A phenylalanine, the only aromatic residue in a largely helical patch rich in acidic side chains, marked the site examined on the target, a self-protective colicin-like immunity protein from Saccharopolyspora.

The target sequence, which may represent one domain of the protein, was: MNNVIDSLPPELQGVFIAVLREYDSGLLKSLRTSSEPSQDEREAVEEILSDAFSEHRDADGEPTDRGRLIDDALGKFLLRWPVEG

The starting design, a 68-residue minibinder with two helices, was: MDDDDDEDEEEAIEEAFETLIFRLGWYRRAMEDADDDDDEDLIYEIRERILQIFRRILRLLRKLLRRR

In silico complex, binder last:
């Protein structure tokens, strides 16, 4: 049985888990026990990872290495699990 | 009306748009690099991410209108 986290590339799973654990551990638990995220869960992931991304910029306004991983994790997640409006 | 909740919500929405604009600028540079390398798989991936940004913009606008 593959959960939602398993759909992400292995190198992105760690940062995805860490961000969700910090912002909404209940959502993380739901995604670990589900094979498909609900539309509300997809919107929550999008909002959370976008907020986290915006907080990881260097002094020049460029994304840090961690910010790039967060953005890449969000992009891969939404490619697999798009939010339908 | 002195309802500060609306101002906090607008600020959060403005920050979300700022992040989306930042991502678009970054993806535009990444697209130029991918195009120079003729990396068709990367070009496709970046295009899909840009489309997701536009979809989020529409959803944010709908959320704003729905709350009114």
């Amino acid at each position: 049985m593959n959960n939602v986290i398993d759909s992400l590339p292995p190198e992105l799973q760690g940062v995805f888990i860490a961000v969700l654990r910090e912002y909404d551990s209940g959502l993380l638990k739901s995604l670990r026990t589900s094979s498909e995220p609900s539309q509300d869960e997809r919107e929550a992931v999008e909002e959370i990872l976008s907020d986290a991304f915006s907080e990881h910029r260097d002094a020049d306004g460029e994304p840090t290495d961690r910010g790039r991983l967060i953005d890449d994790a969000l992009g891969k997640f939404l490619l697999r699990w798009p939010v339908e409006g | 009306m002195d309802d500060d909740d609306d101002e906090d919500e607008e600020e959060a929405i403005e920050e979300a748009f700022e992040t989306l604009i930042f991502r678009l600028g970054w993806y535009r540079r990444a697209m130029e690099d991918a195009d120079d390398d003729d990396d068709e798989d990367l070009i496709y991936e970046i295009r899909e991410r840009i489309l997701q940004i536009f979809r989020r913009i529409l959803r944010l606008l709908r959320k704003l209108l729905r709350r009114r």

All structures and outcomes were computed rather than measured, with changes in binding judged by how a structure prediction model rated each interface. Each mutant was made from, and compared with, the best design up to that point, termed the template. All substitutions were in the binder.

The first mutant, A12R/R56M, added an arginine to helix 1 and replaced one in helix 2 with methionine. The starting design could not be placed reliably on the target, so none of its residues had assignable contacts. Predicted binding was essentially unchanged. The mutant's position was also uncertain, leaving no structural basis for judging either substitution.

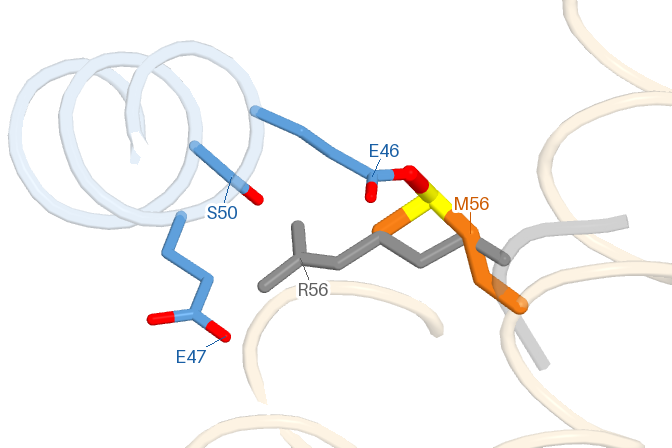
R56M is shown with target Glu46, Glu47 and Ser50, with the old side chain in gray, the new one in orange and target residues in blue. These views use one predicted model apiece and draw its polar contacts as dashes; the text counts only contacts that most of the models share.

E48L exchanged a helix 2 glutamate, which had no known partner, for a hydrophobic leucine. The mutant performed on a par with the template in silico. Removing this charge did not produce a defined binding mode.

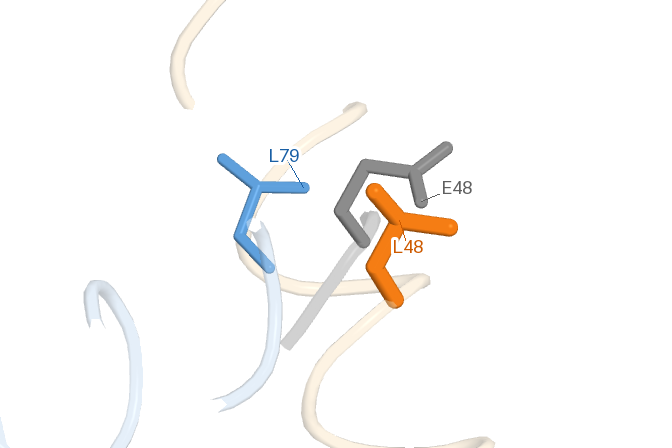
E48L is shown with target Leu79.

T19I replaced a helix 1 threonine, likewise without assigned contacts, with a side chain that is also β-branched but entirely nonpolar. The modelled interface rated about the same, and the template was kept. Ile19 did lie against target Ser50, Asp51 and Ser54, but this packing was apparently insufficient to give an advantage.

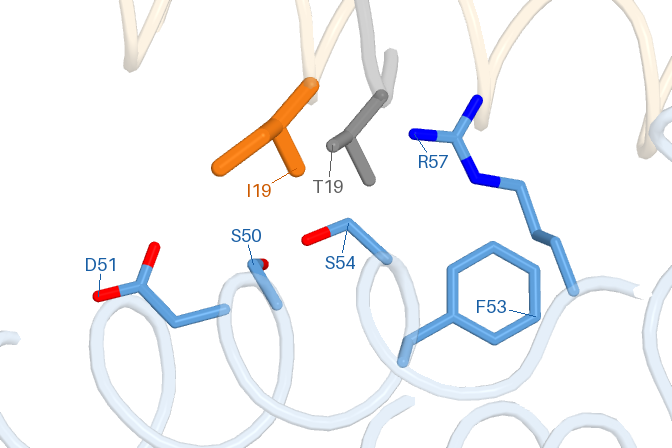
T19I is shown with target Ser50, Asp51, Phe53, Ser54 and Arg57.

In E18D/K63L, an acidic side chain in helix 1 was shortened and a helix 2 lysine became leucine. Neither original residue had a defined partner. The result was neither a better nor a poorer predicted binder, and its orientation remained unresolved.

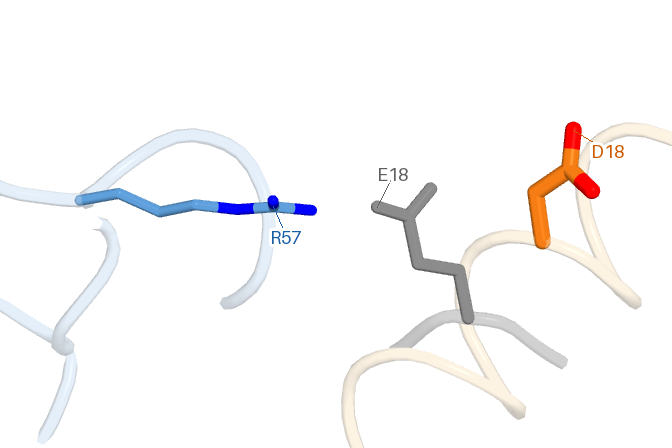
E18D is shown with target Arg57.

E18Y/E45D altered two glutamates with no established contacts, placing an aromatic ring in helix 1 and a shorter acid in helix 2. The prediction hardly moved. Neither new side chain could be located reliably relative to the target.

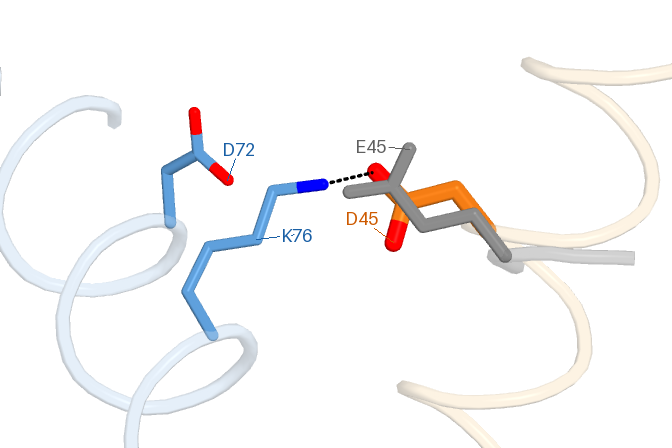
E45D is shown with target Asp72 and Lys76.

R49M/R56H replaced two helix 2 arginines, whose partners were unknown, with methionine and histidine. This mutant roughly matched the template in silico. It too lacked a settled position, so the tolerance said little about the value of either charge in a formed interface.

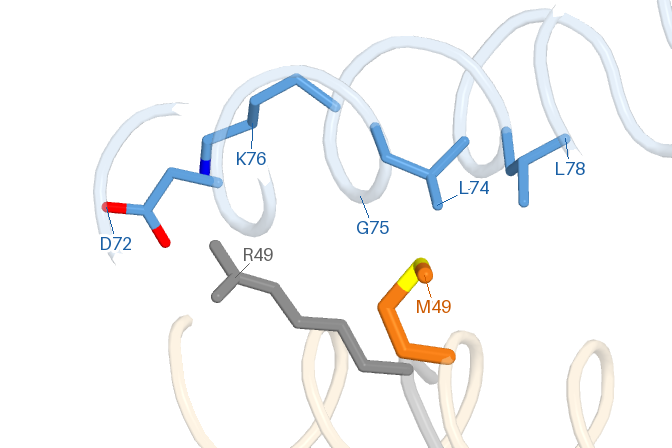
R49M is shown with target Asp72, Leu74, Gly75, Lys76 and Leu78.

R23N/R59H removed an arginine from each helix, again at positions without assignable contacts. The mutant was a poorer predicted binder. No dependable complex emerged to explain this, although losing positive charge may have been unfavorable against an acidic target.

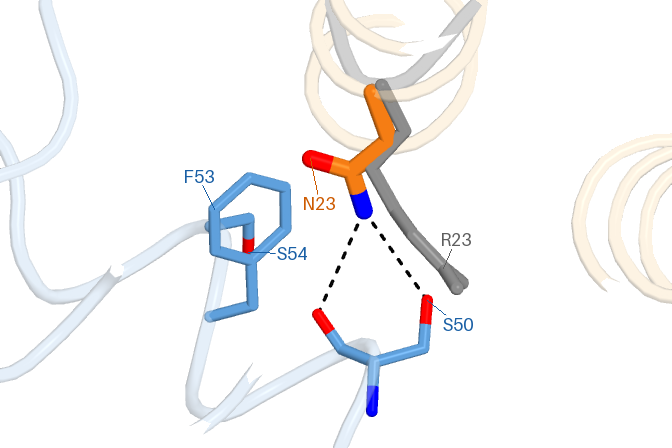
R23N is shown with target Ser50, Phe53 and Ser54, with the old binder superimposed on the new pose.

T19S/W26G trimmed one helix 1 side chain and deleted another, neither of which had a known partner. It underperformed the template in silico. Its placement was too uncertain to interpret, but glycine offers little surface for packing and tends to destabilize helices, which may have contributed.

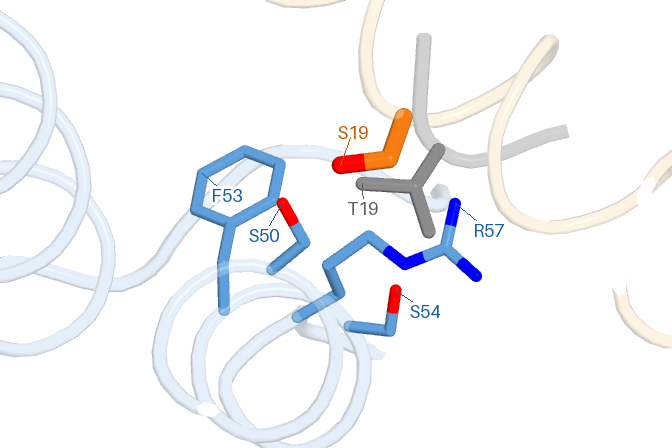
T19S is shown with target Ser50, Phe53, Ser54 and Arg57.

W26Y/R49K made two conservative substitutions at residues still lacking defined contacts, keeping an aromatic ring in helix 1 and a positive charge in helix 2. The modelled interface improved, and this mutant became the template. The binder now had a defined position: Tyr26 rested on target Phe53 and Pro63, while Lys49 formed a salt bridge with target Asp71 and lay against Gly75. A tyrosine ring suits phenylalanine and proline surfaces, and a helical glycine leaves room for a side chain to approach. Either substitution could have supplied the gain, as they were not tested separately.

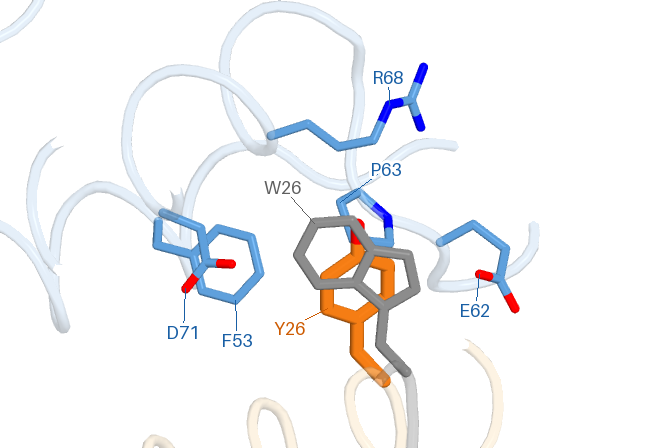
W26Y is shown with target Phe53, Glu62, Pro63, Arg68 and Asp71.

R56K/R59G changed two helix 2 arginines in the new template. Arg56 had lain against target Glu46 and Glu47, and Arg59 had formed a salt bridge with Glu46 while touching Val83 and Gly85. The modelled interface deteriorated, and the binder could no longer be placed with confidence. Loss of the salt bridge was a plausible cause, though lysine's shorter reach or glycine's flexibility could also have mattered.

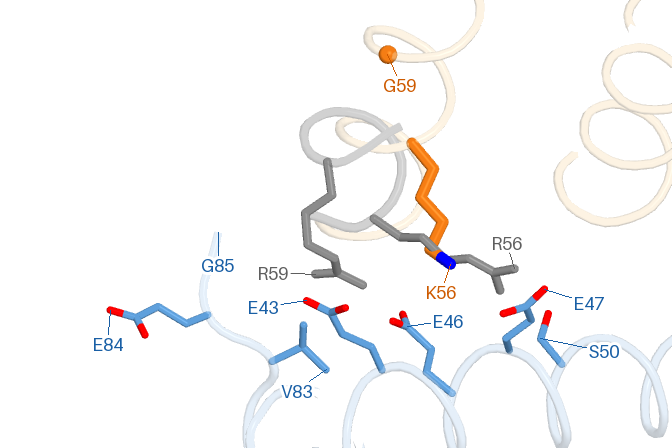
R56K/R59G is shown with target Glu43, Glu46, Glu47, Ser50, Val83, Glu84 and Gly85.

R23S/R29N put small, neutral residues in place of two helix 1 arginines. Arg23 had hydrogen-bonded to target Ser50 and packed against Ser50 and Phe53, whereas Arg29 had formed a salt bridge with target Glu62. The mutant underperformed by a wide margin in silico and had no reliable binding mode. Serine probably could not cover the surface reached by arginine, and asparagine could not preserve the ion pair, but their separate costs were unknown.

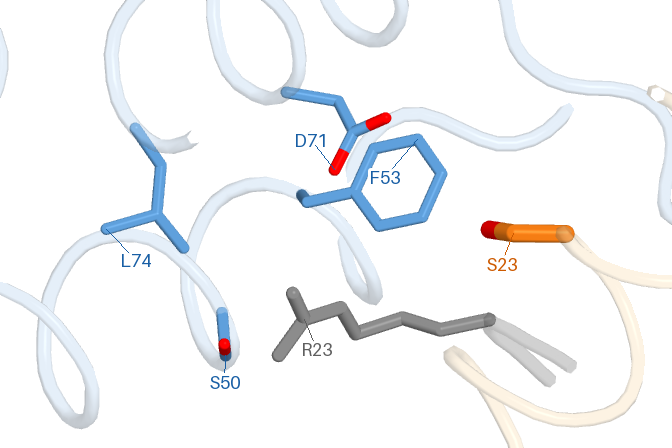
R23S is shown with target Ser50, Phe53, Asp71 and Leu74.

F22L/R59A affected both helices. Binder Phe22 had nestled among target Phe53, Ser54, Arg57 and Pro63, and binder Arg59 had engaged Glu46, Val83 and Gly85. This was a far poorer predicted binder, with no trustworthy placement. Leucine may have fitted less well than a flat ring, and alanine could not pair with Glu46. Every mutant lacking Arg59 had fared worse, but each carried a second substitution, so its importance remained an inference.

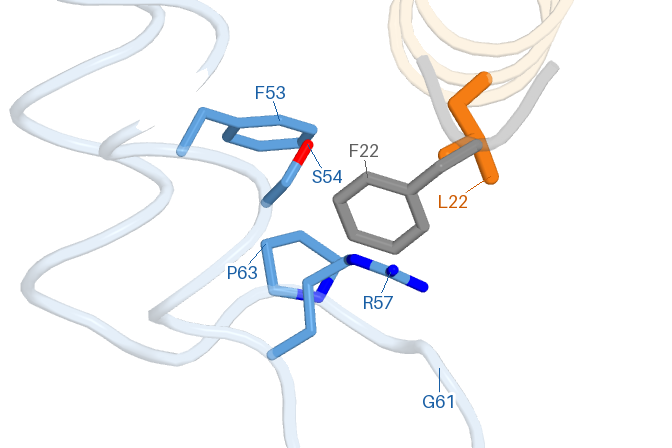
F22L is shown with target Phe53, Ser54, Arg57, Gly61 and Pro63.

A12R/T19I combined two previously sampled helix 1 substitutions. In the template, Ala12 made no persistent contact and Thr19 touched target Ser50. The mutant outperformed the template in silico and replaced it. Arg12 formed a salt bridge with target Glu47, and Ile19 spread across Ser50, Asp51 and Ser54, where short side chains presumably left room for its bulk. In the starting design, T19I alone and A12R alongside R56M had made little difference. The benefit may therefore have required their combination, or an interface already organized by W26Y/R49K.

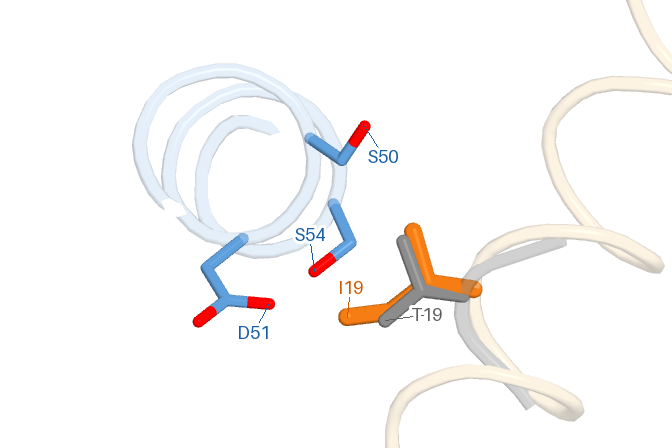
T19I is shown with target Ser50, Asp51 and Ser54.

E15R/Y27N reversed one charge and removed a ring in helix 1. Glu15 had no stable partner, while Tyr27 both hydrogen-bonded to and packed against target Asp71. The mutant was a better predicted binder, and both substitutions were carried forward. Asn27 kept the hydrogen bond, and Arg15 made no lasting contact. Nearby, binder Arg23 gave up its hydrogen bond to Ser50 and gained a salt bridge with Asp71. The smaller asparagine may have opened access to that carboxylate, or the charge reversal may have helped at longer range against the acidic target.

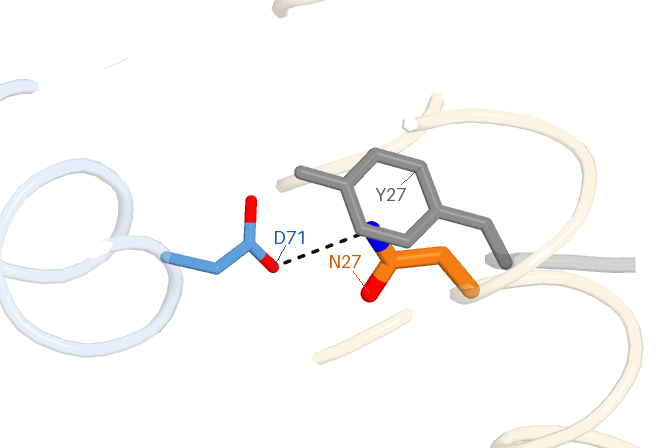
Y27N is shown with target Asp71.

D5E/I46T lengthened an acidic side chain in helix 1 and made a helix 2 residue more polar. Neither original residue consistently touched the target. The modelled interface was about as good as before, and the template stood. The new side chains also stayed out of steady contact, in keeping with the neutral result.

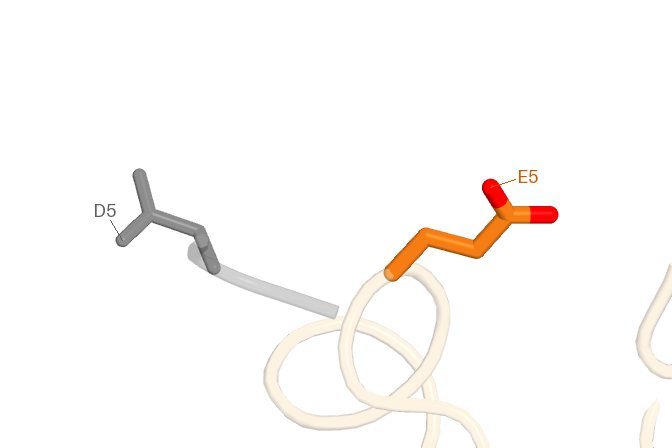
D5E is shown with the old binder superimposed on the new pose and no target residue near enough to draw.

F22Y/N27A added a hydroxyl to the ring lying among target Phe53, Ser54, Arg57 and Pro63, and removed the amide that hydrogen-bonded to Asp71. Predicted binding held level, so neither substitution was adopted. Tyr22 preserved the ring's packing and added a hydrogen bond to the backbone of target Gly61, while Ala27 lost regular contact. A gain and a loss may have cancelled, or both may have been minor.

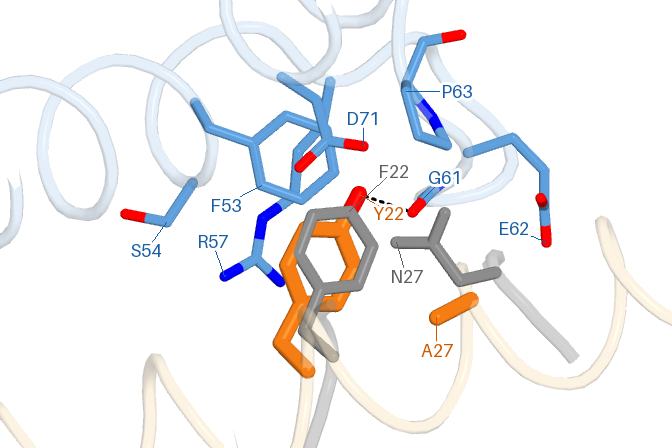
F22Y/N27A is shown with target Phe53, Ser54, Arg57, Gly61, Glu62, Pro63 and Asp71.

N27R/Q52Y enlarged two amide residues. Asn27 had hydrogen-bonded to target Asp71, and Gln52, in helix 2, had hydrogen-bonded to the backbone of target Gly75 and touched Leu78. The modelled interface deteriorated sharply, leaving the binder without a dependable position. Crowding by either larger side chain was a possible reason, although no contacts were available to confirm it. Position 27 had previously accommodated tyrosine, so size alone there was an incomplete explanation.

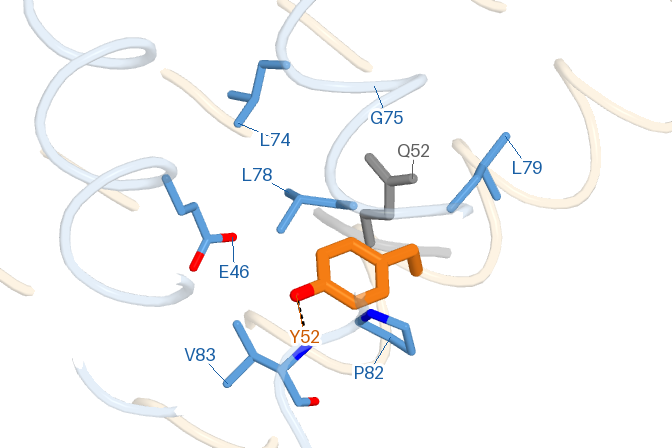
Q52Y is shown with target Glu46, Leu74, Gly75, Leu78, Leu79, Pro82 and Val83.

R23W placed tryptophan at the helix 1 position where arginine had packed against target Phe53 and formed a salt bridge with Asp71. The mutant outperformed the template in silico and was adopted. Trp23 contacted target Glu46, Ser50, Phe53, Leu74 and Leu78 and hydrogen-bonded to Asp71. The indole probably suited this spot because it could cover hydrophobic surface while still offering an NH group to the carboxylate. Elsewhere, binder Tyr26 gained packing against Asp71, and binder Glu45 against target Lys76. The improvement came even though Glu45 now lay near the like charge of target Asp72, and binder Lys49 lost a salt bridge that it had made with Asp72 in the template.

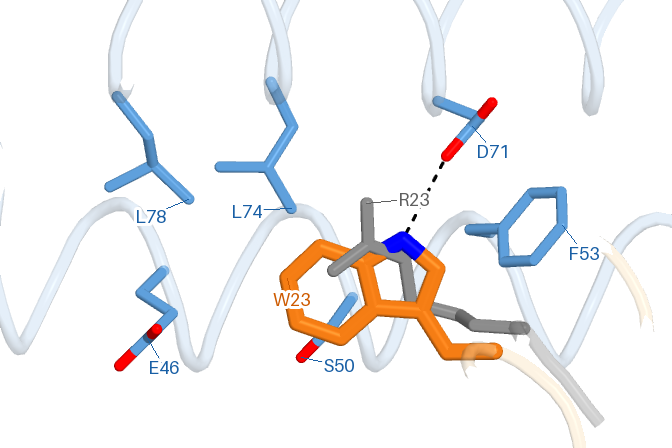
R23W is shown with target Glu46, Ser50, Phe53, Asp71, Leu74 and Leu78.

This mutant was the best design overall and differed from the start by A12R/E15R/T19I/R23W/W26Y/Y27N/R49K. It was a far better predicted binder than the starting design, and its interface was modelled with confidence.

Its sequence was: MDDDDDEDEEERIERAFEILIFWLGYNRRAMEDADDDDDEDLIYEIREKILQIFRRILRLLRKLLRRR

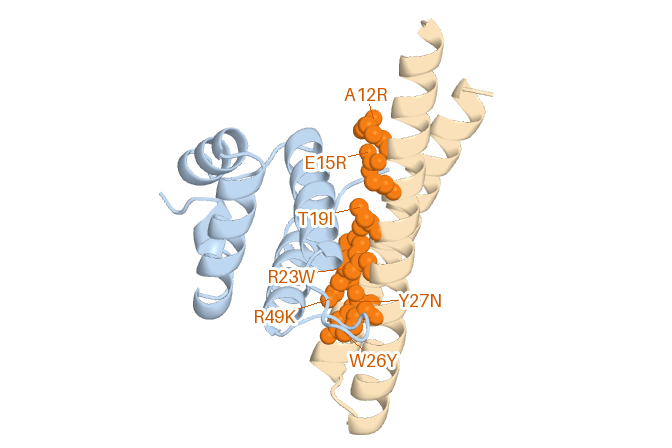
The whole final complex is shown with the target in pale blue, the binder in pale orange and side chains that differ from the start as orange spheres.

Taken together, the predictions favored a cluster of helix 1 aromatic residues around target Phe53: phenylalanine or tyrosine at binder position 22, tryptophan at 23 and tyrosine at 26, flanked by isoleucine at 19. Only the benefit of Trp23 was isolated by a single substitution. Target Asp71 was best served by hydrogen-bond donors and a positive charge, supplied by binder Trp23, Asn27 and Lys49, although Asn27 was dispensable when Tyr22 was present.

Around this center, the favored design set arginines against the target's glutamates, with Arg29 at Glu62, Arg59 at Glu46, and Arg56 lying along Glu46 and Glu47 while hydrogen-bonding to Ser50. Binder Arg12 and Arg15 arrived in improved mutants but were not among the final contacts. In helix 2, Tyr44, Glu45 and Glu48 covered target Leu79, and Glu45 formed a salt bridge with Lys76. Binder Gln52 lay against target Leu78 and Pro82 and hydrogen-bonded to the backbone of Val83.

The predictions disfavored mutants that shortened the interface arginines, placed small polar residues at position 23, exchanged the ring at 22 for leucine, introduced glycine into a helix, or combined arginine at 27 with tyrosine at 52. Each of these cautions rested on paired substitutions and applied most firmly to the combinations tested.